Nanobody design against the putative mRNA interferase YoeB

The target is the bacterial putative mRNA interferase YoeB, possibly a single domain of it: MEIVLLEQARRDRDYWKRTGNKQIMRRISALLADIVEHPFTGIGKPEPLKGPLQGKWSRRIDKEHRLVYSVANGMIYVYVFSLRFHYAR

The starting nanobody, numbered sequentially rather than by an antibody scheme, is: QVQLVESGGGLVQPGGSLRLSCAASGFIFGNAAINWVRQPPGKGLEWVSGIDIPLDFTTYADSVEGRFTIIRDNDKKMVYLQMTSLKTEDTAVYYCARYVSRGGRLGLGHEGQGTQVTVSS

The predicted pose of the binder on its target:
Amino acid sequence: MEIVLLEQARRDRDYWKRTGNKQIMRRISALLADIVEHPFTGIGKPEPLKGPLQGKWSRRIDKEHRLVYSVANGMIYVYVFSLRFHYAR
Amino acid sequence: QVQLVESGGGLVQPGGSLRLSCAASGFIFGNAAINWVRQPPGKGLEWVSGIDIPLDFTTYADSVEGRFTIIRDNDKKMVYLQMTSLKTEDTAVYYCARYVSRGGRLGLGHEGQGTQVTVSS
């Protein structure tokens, strides 16, 4: 499967790179590698999202942050490497 | 078939330089998170460096930071480890590796034979 970082995910990546948070970047790297191998199972407590996010999945980066993605047409679309604020509300 | 083939090892004096190569095939290179690990004589595997290609992000073990540089070539589907200021402690078989997920756990798995680096006077 090919990974596509959508606009917000690219902004989030650049944010984490700029802060120098190597632990978060390594965690995101591990989650993406796992999603490529098995999109709906594995590390980070994969779970389907509901309501307005139906059709998307999440994996836990840490207590506050989630990786949100969808799988379609042989592609993995990554929406955010998100601040918890996006999904706690 | 996933393949990661290492080359470029050799005998070098302390303070010398060497560039290792990892030829990748059988998976989408643009999705890859490729790492270098090494096995010193009589010891277990030790992580050295990693590159995540989609994130454009590199990391290094403390013991090699400032001396080793991980580099990619997307056109050739190659990852390199440029080693400088080599020490006798860097003597090891070097492998390139990918993340492998089994039973909900993620680890580094190598596919190739490795390439020997020997740093000796």

All structures and effects on binding here are computed predictions, plausible estimates that have not been measured.

Trial 1 makes the mutations D52Y and G107E, and predicted binding is weaker. In the parent sequence, binder Asp52 sits against Ser29 in a target helix and hydrogen-bonds to it, while binder Gly107 has no lasting contact. The variant has no reliable placement on the target. A tyrosine ring may be too large for the space beside Ser29, though the new glutamate could also contribute.

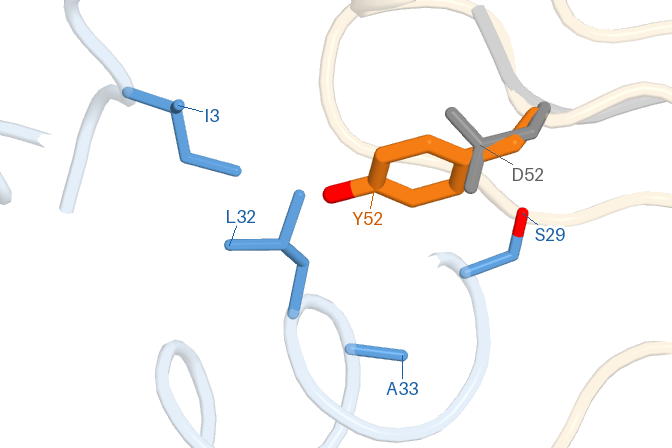
D52Y is shown with target Ile3, Ser29, Leu32 and Ala33, with the old side chain in gray, the new one in orange and target residues in blue. Dashes in these pictures mark polar contacts in a single prediction; the text goes by what most predictions agree on, which may be fewer bonds.

Trial 2, N31M with S101Y, gives a predicted loss. Binder Asn31 hydrogen-bonds to the backbone of target Met1 and Ile3, and binder Ser101 to target Asp34 and His38. Both small polar side chains become bulkier ones, which may fit these sites poorly, but the resulting complex is too uncertain to show which matters.

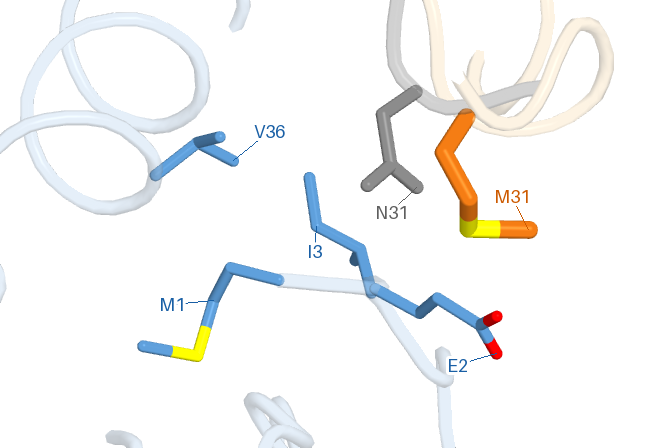
N31M is shown beside target Met1, Glu2, Ile3 and Val36.

Trial 3 combines G30R and P54L for a large predicted gain. Binder Gly30 has no steady partner, whereas Arg30 forms a salt bridge with target Glu2. Binder Pro54 only grazes target Ile3, Leu5 and Arg13, whereas Leu54 packs against Ile3 and Leu5. The target's N-terminal strand thus gains both a complementary charge and hydrophobic cover. Together these apparently outweigh the loss of binder Asn31's hydrogen bonds to the target backbone. Both mutations enter the parent sequence.

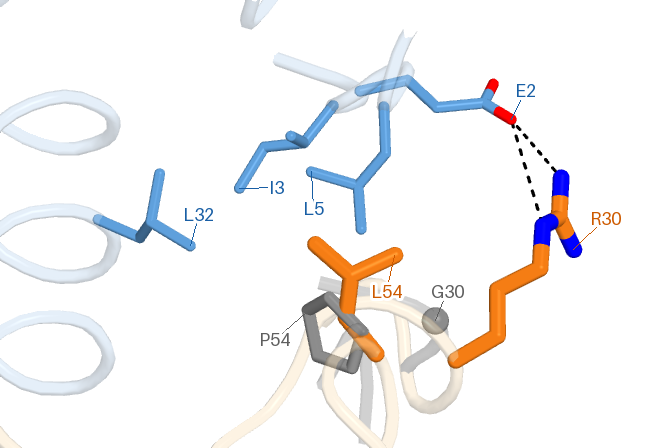
P54L and G30R are shown with target Glu2, Ile3, Leu5 and Leu32.

Trial 4 introduces D56Y and G104I, and predicted binding is much weaker. Binder Asp56 holds target Lys17 through a salt bridge and a backbone hydrogen bond, while binder Gly104 just brushes target Ile43. Tyrosine removes the charge, and isoleucine may restrict a flexible loop. Either could explain why no dependable binding arrangement emerges.

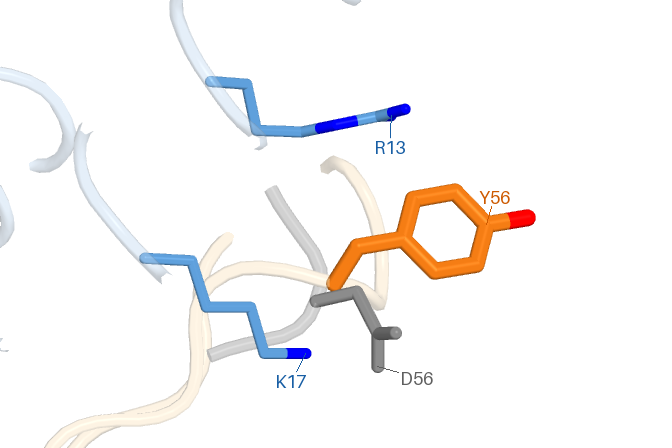
D56Y is shown next to target Arg13 and Lys17.

Trial 5, L55F with R98K, is strongly disfavored by the calculation. Binder Leu55 nestles among target Arg13, Met25, Ile28, Ser29, Leu32 and Phe81, a largely hydrophobic pocket, and binder Arg98 forms a salt bridge with target Glu37. The variant's contacts cannot be assigned with confidence. A rigid ring may not fit the pocket, and lysine, although still positive, has less reach than arginine.

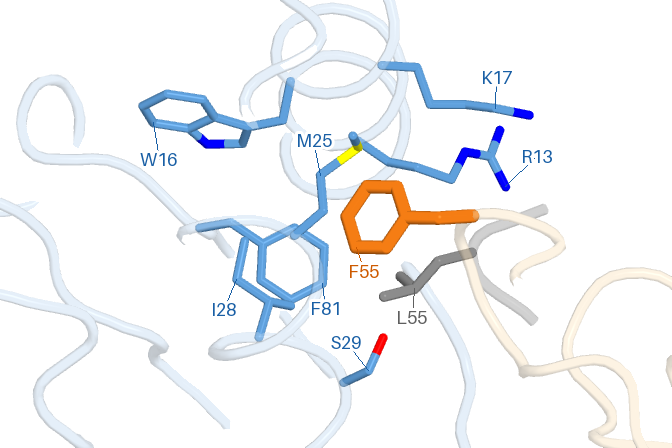
L55F is shown among target Arg13, Trp16, Lys17, Met25, Ile28, Ser29 and Phe81.

Trial 6 pairs L55F with Y99W, and the predicted effect is strongly negative. Binder Tyr99 lies against target Ala30 and Ala33, a helix surface that may not accommodate a wider ring. Again the complex is poorly defined. Phe55 is common to this trial and the previous one, which casts suspicion on it without isolating it.

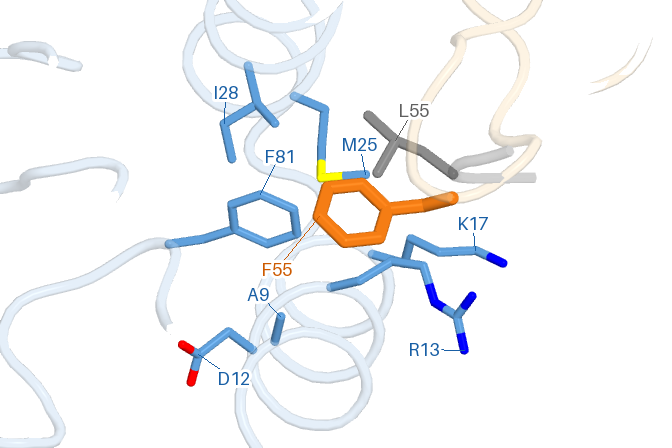
L55F, with the variant laid onto the earlier design's pose, is shown with target Ala9, Asp12, Arg13, Lys17, Met25, Ile28 and Phe81.

In trial 7, L55Q and L106K reduce predicted binding. Binder Leu55 occupies its pocket and binder Leu106 rests on target Ala30, Asp34 and Ile43, but neither polar replacement keeps a stable contact. The nanobody shifts: its Ile53 now meets target Ile3 and Leu32, its Asn31 trades target Ile3 for Val36, and its Asp52 loses the hydrogen bond to target Ser29. One or both leucines probably help fix the original orientation.

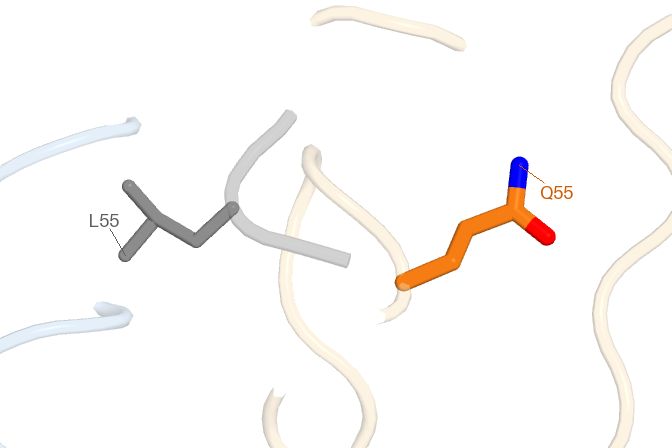
L55Q is shown with the old binder laid onto the new pose, with no target residue near enough to draw.

Trial 8 makes N31W and F57E, with a large predicted loss. In the parent sequence, Asn31 touches target Glu2 and Ile3, and Phe57 leans on target Met25. The variant finds no convincing position. Glutamate is a poor partner for a methionine side chain, and tryptophan may crowd the target's N-terminus, so both mutations are plausible causes.

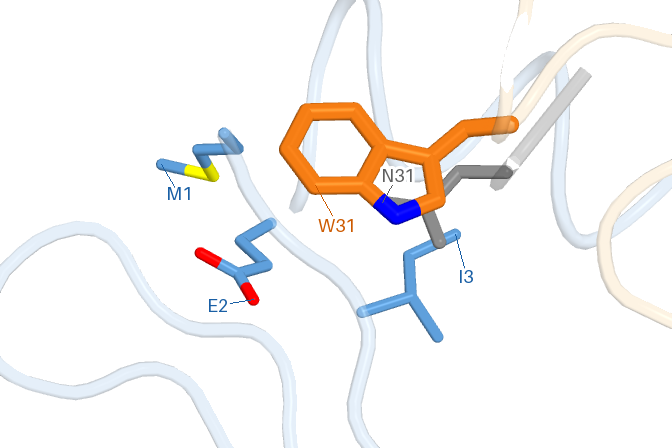
N31W is shown beside target Met1, Glu2 and Ile3.

Trial 9 changes the same positions with N31V and F57Y, and predicted binding is essentially unchanged. Binder Val31 keeps the contact with target Ile3 but not Glu2, while binder Tyr57 retains target Met25 and also reaches Lys17. Elsewhere, binder Arg30 gains a hydrogen bond to the backbone of target Ile3, and binder Asp56 loses its salt bridge with target Lys17. These changes may roughly cancel. Neither mutation is carried forward.

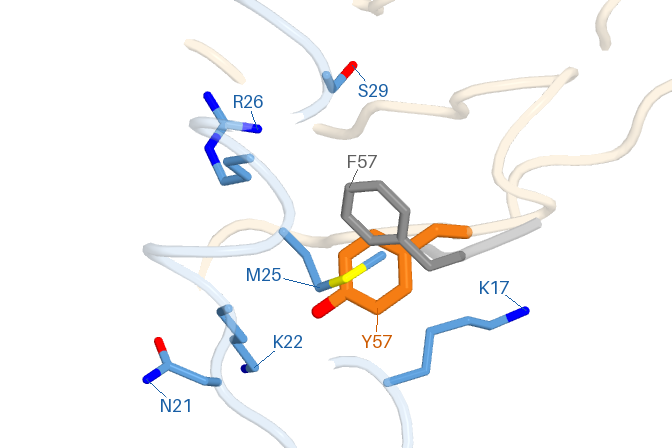
F57Y is shown with target Lys17, Asn21, Lys22, Met25, Arg26 and Ser29.

With A33L and D56Q in trial 10, predicted binding is sharply reduced. Binder Ala33 makes only glancing contact with target Ser29, and there may be no room for leucine. Glutamine at binder position 56 remains polar but cannot reproduce aspartate's charge pairing with target Lys17. Without a trustworthy structure of the variant, the two explanations cannot be separated.

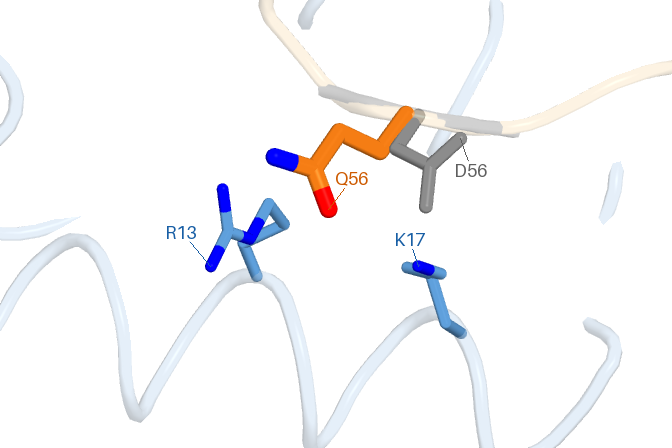
D56Q is shown near target Arg13 and Lys17.

Trial 11 brings in I28Y and L55K, a pair the calculation strongly disfavors. Binder Ile28 lies against target Met1 and Glu2, and binder Leu55 sits in the hydrophobic pocket. Lysine there would have to bury a charge close to the likewise positive target Arg13. That is a likely cost, although the variant's placement is unresolved and the tyrosine may add to it.

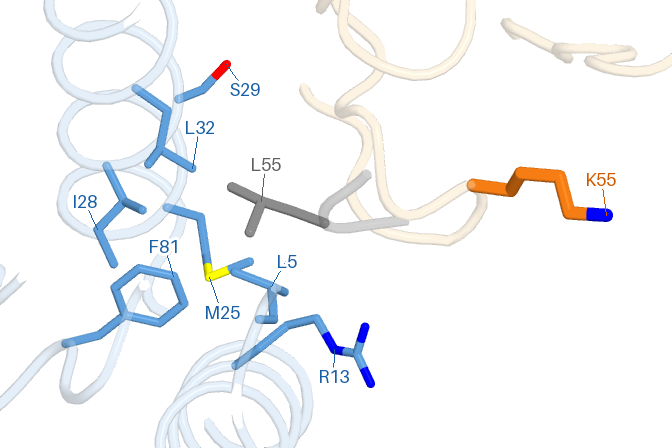
L55K, with the variant laid onto the earlier design's pose, is shown among target Leu5, Arg13, Met25, Ile28, Ser29, Leu32 and Phe81.

Trial 12, I28T with D52T, makes predicted binding far weaker. Threonine offers target Met1 and Glu2 less nonpolar surface than binder Ile28 does. At binder position 52 it can still form hydrogen bonds, but may not reach target Ser29 as aspartate does. No well-defined complex is available to confirm either idea.

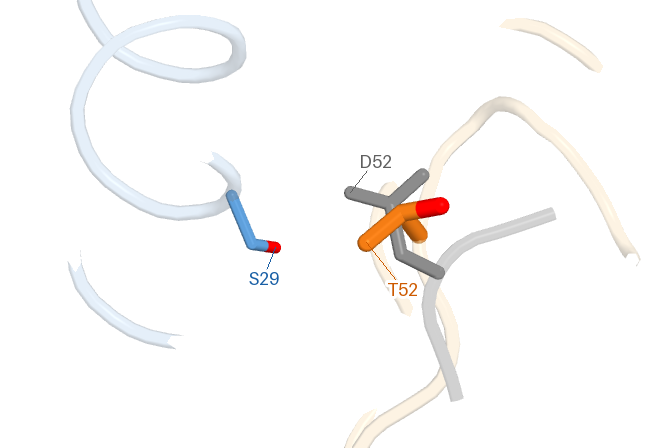
D52T is shown beside target Ser29.

Trial 13 introduces D52L and G104E, and the predicted loss is large. Leucine is close in shape to binder Asp52, but its side chain cannot hydrogen-bond to target Ser29. Glutamate in place of binder Gly104 would bring a charge near target Ile43. The new contacts are uncertain, but three different replacements of Asp52 have now accompanied losses, suggesting that its short polar side chain suits the site.

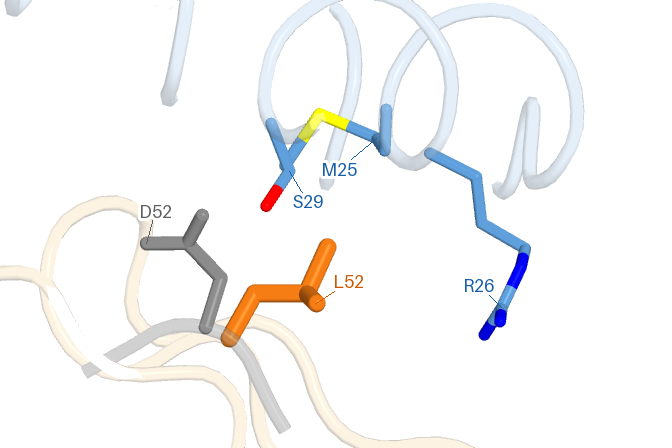
D52L is shown with target Met25, Arg26 and Ser29.

Trial 14 makes A32L and F57W, and predicted binding is greatly improved. Where binder Phe57 touches only target Met25, Trp57 spreads across target Arg13, Trp16, Lys17, Met25 and Ile28 and hydrogen-bonds to Ser29. The indole supplies both a broad nonpolar face and an NH donor, which seems to suit this helical surface.

Neighboring contacts adjust as well. Binder Leu55 exchanges target Met25 for Leu5, binder Thr59 picks up Met25, and binder Tyr60 gains a backbone hydrogen bond with target Lys22, while binder Asn31 and Asp52 lose some packing. Binder position 32 has no consistent target contact as either alanine or leucine. The contacts therefore point to Trp57, though an indirect contribution from binder Leu32 cannot be excluded. Both mutations join the parent sequence.

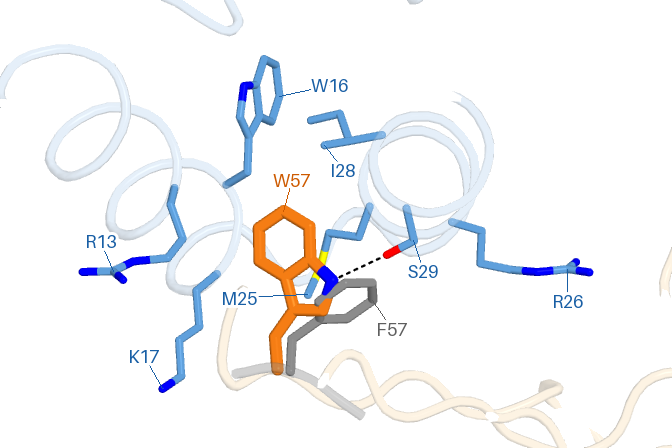
F57W is shown among target Arg13, Trp16, Lys17, Met25, Arg26, Ile28 and Ser29.

Trial 15, S101A with R102K, has a roughly neutral predicted effect. Alanine gives up binder Ser101's hydrogen bonds to target Asp34 and His38 and only skims those residues. Neither arginine nor lysine at binder position 102 steadily engages the target. The hydrogen bonds appear dispensable, so their removal alone probably does not explain trial 2. The parent sequence stays as it is.

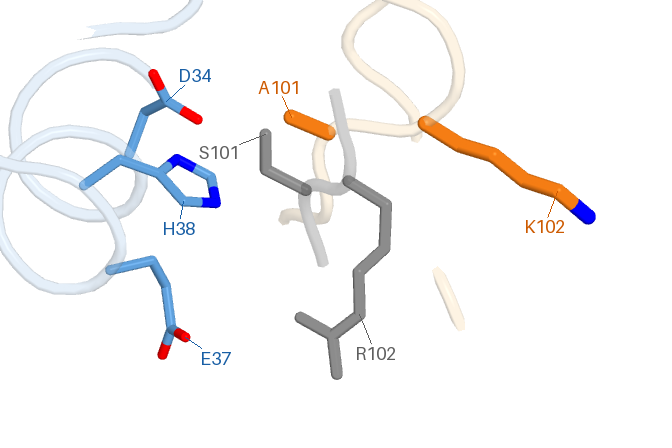
S101A and R102K are shown with target Asp34, Glu37 and His38.

Trial 16 combines D56T and G104L, and the predicted effect is negative. Binder Thr56 keeps the backbone hydrogen bond with target Lys17 but lacks the salt bridge, and binder position 104 makes no lasting contact before or after. Binder Leu55 also loses its hold on target Leu5, as does binder Thr59 on target Arg26. The missing charge may contribute, but every mutation of Gly104 has also accompanied a loss, so loop flexibility may matter too. Neither mutation is kept.

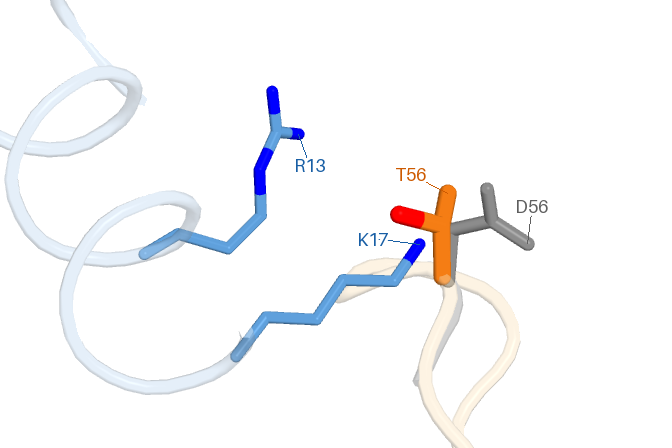
D56T is shown next to target Arg13 and Lys17.

The best design overall comes from trial 14, carries G30R, A32L, P54L and F57W, and has a confidently modelled interface with much stronger predicted binding than the start: QVQLVESGGGLVQPGGSLRLSCAASGFIFRNLAINWVRQPPGKGLEWVSGIDILLDWTTYADSVEGRFTIIRDNDKKMVYLQMTSLKTEDTAVYYCARYVSRGGRLGLGHEGQGTQVTVSS

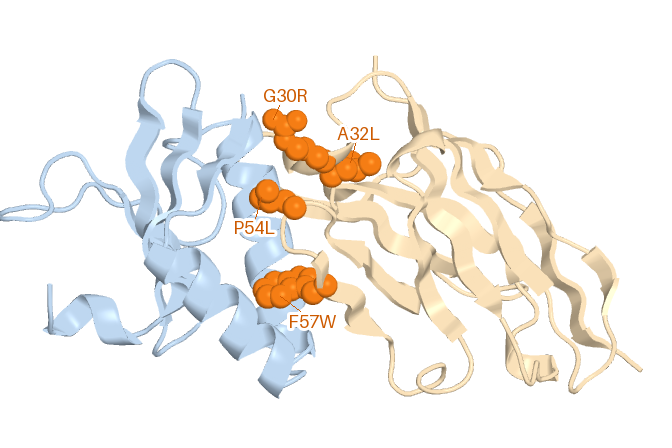
The whole final complex is shown with the target in pale blue, the binder in pale orange and the side chains that differ from the start as orange spheres.

Against YoeB, the predictions favor a hydrophobic center built on binder positions 54, 55 and 57. Leucine at 54 covers target Ile3, and leucine at 55 fits among target Leu5, Arg13, Leu32 and Phe81. Tryptophan at 57 spans the helical surface around target Trp16 and Met25 while hydrogen-bonding to Ser29. Because the mutations come in pairs, the share of each is inferred.

Around that center, the predictions favor complementary polar groups: arginine at binder position 30 for target Glu2, aspartate at 52 for target Ser29, and aspartate at 56 for target Lys17, although trial 9 loses that last salt bridge at no net predicted cost. Binder Asp62 and Glu65 pair with target Lys22 but are untested, and binder Tyr99 and Leu106 add nonpolar contact around target Ala30. Modest changes appear tolerated at binder positions 31, 101 and 102.

The calculation disfavors designs with an aromatic, polar or charged residue at binder position 55, an acid at 57, a large side chain at 31, or a replacement for Asp52, Asp56 or Gly104.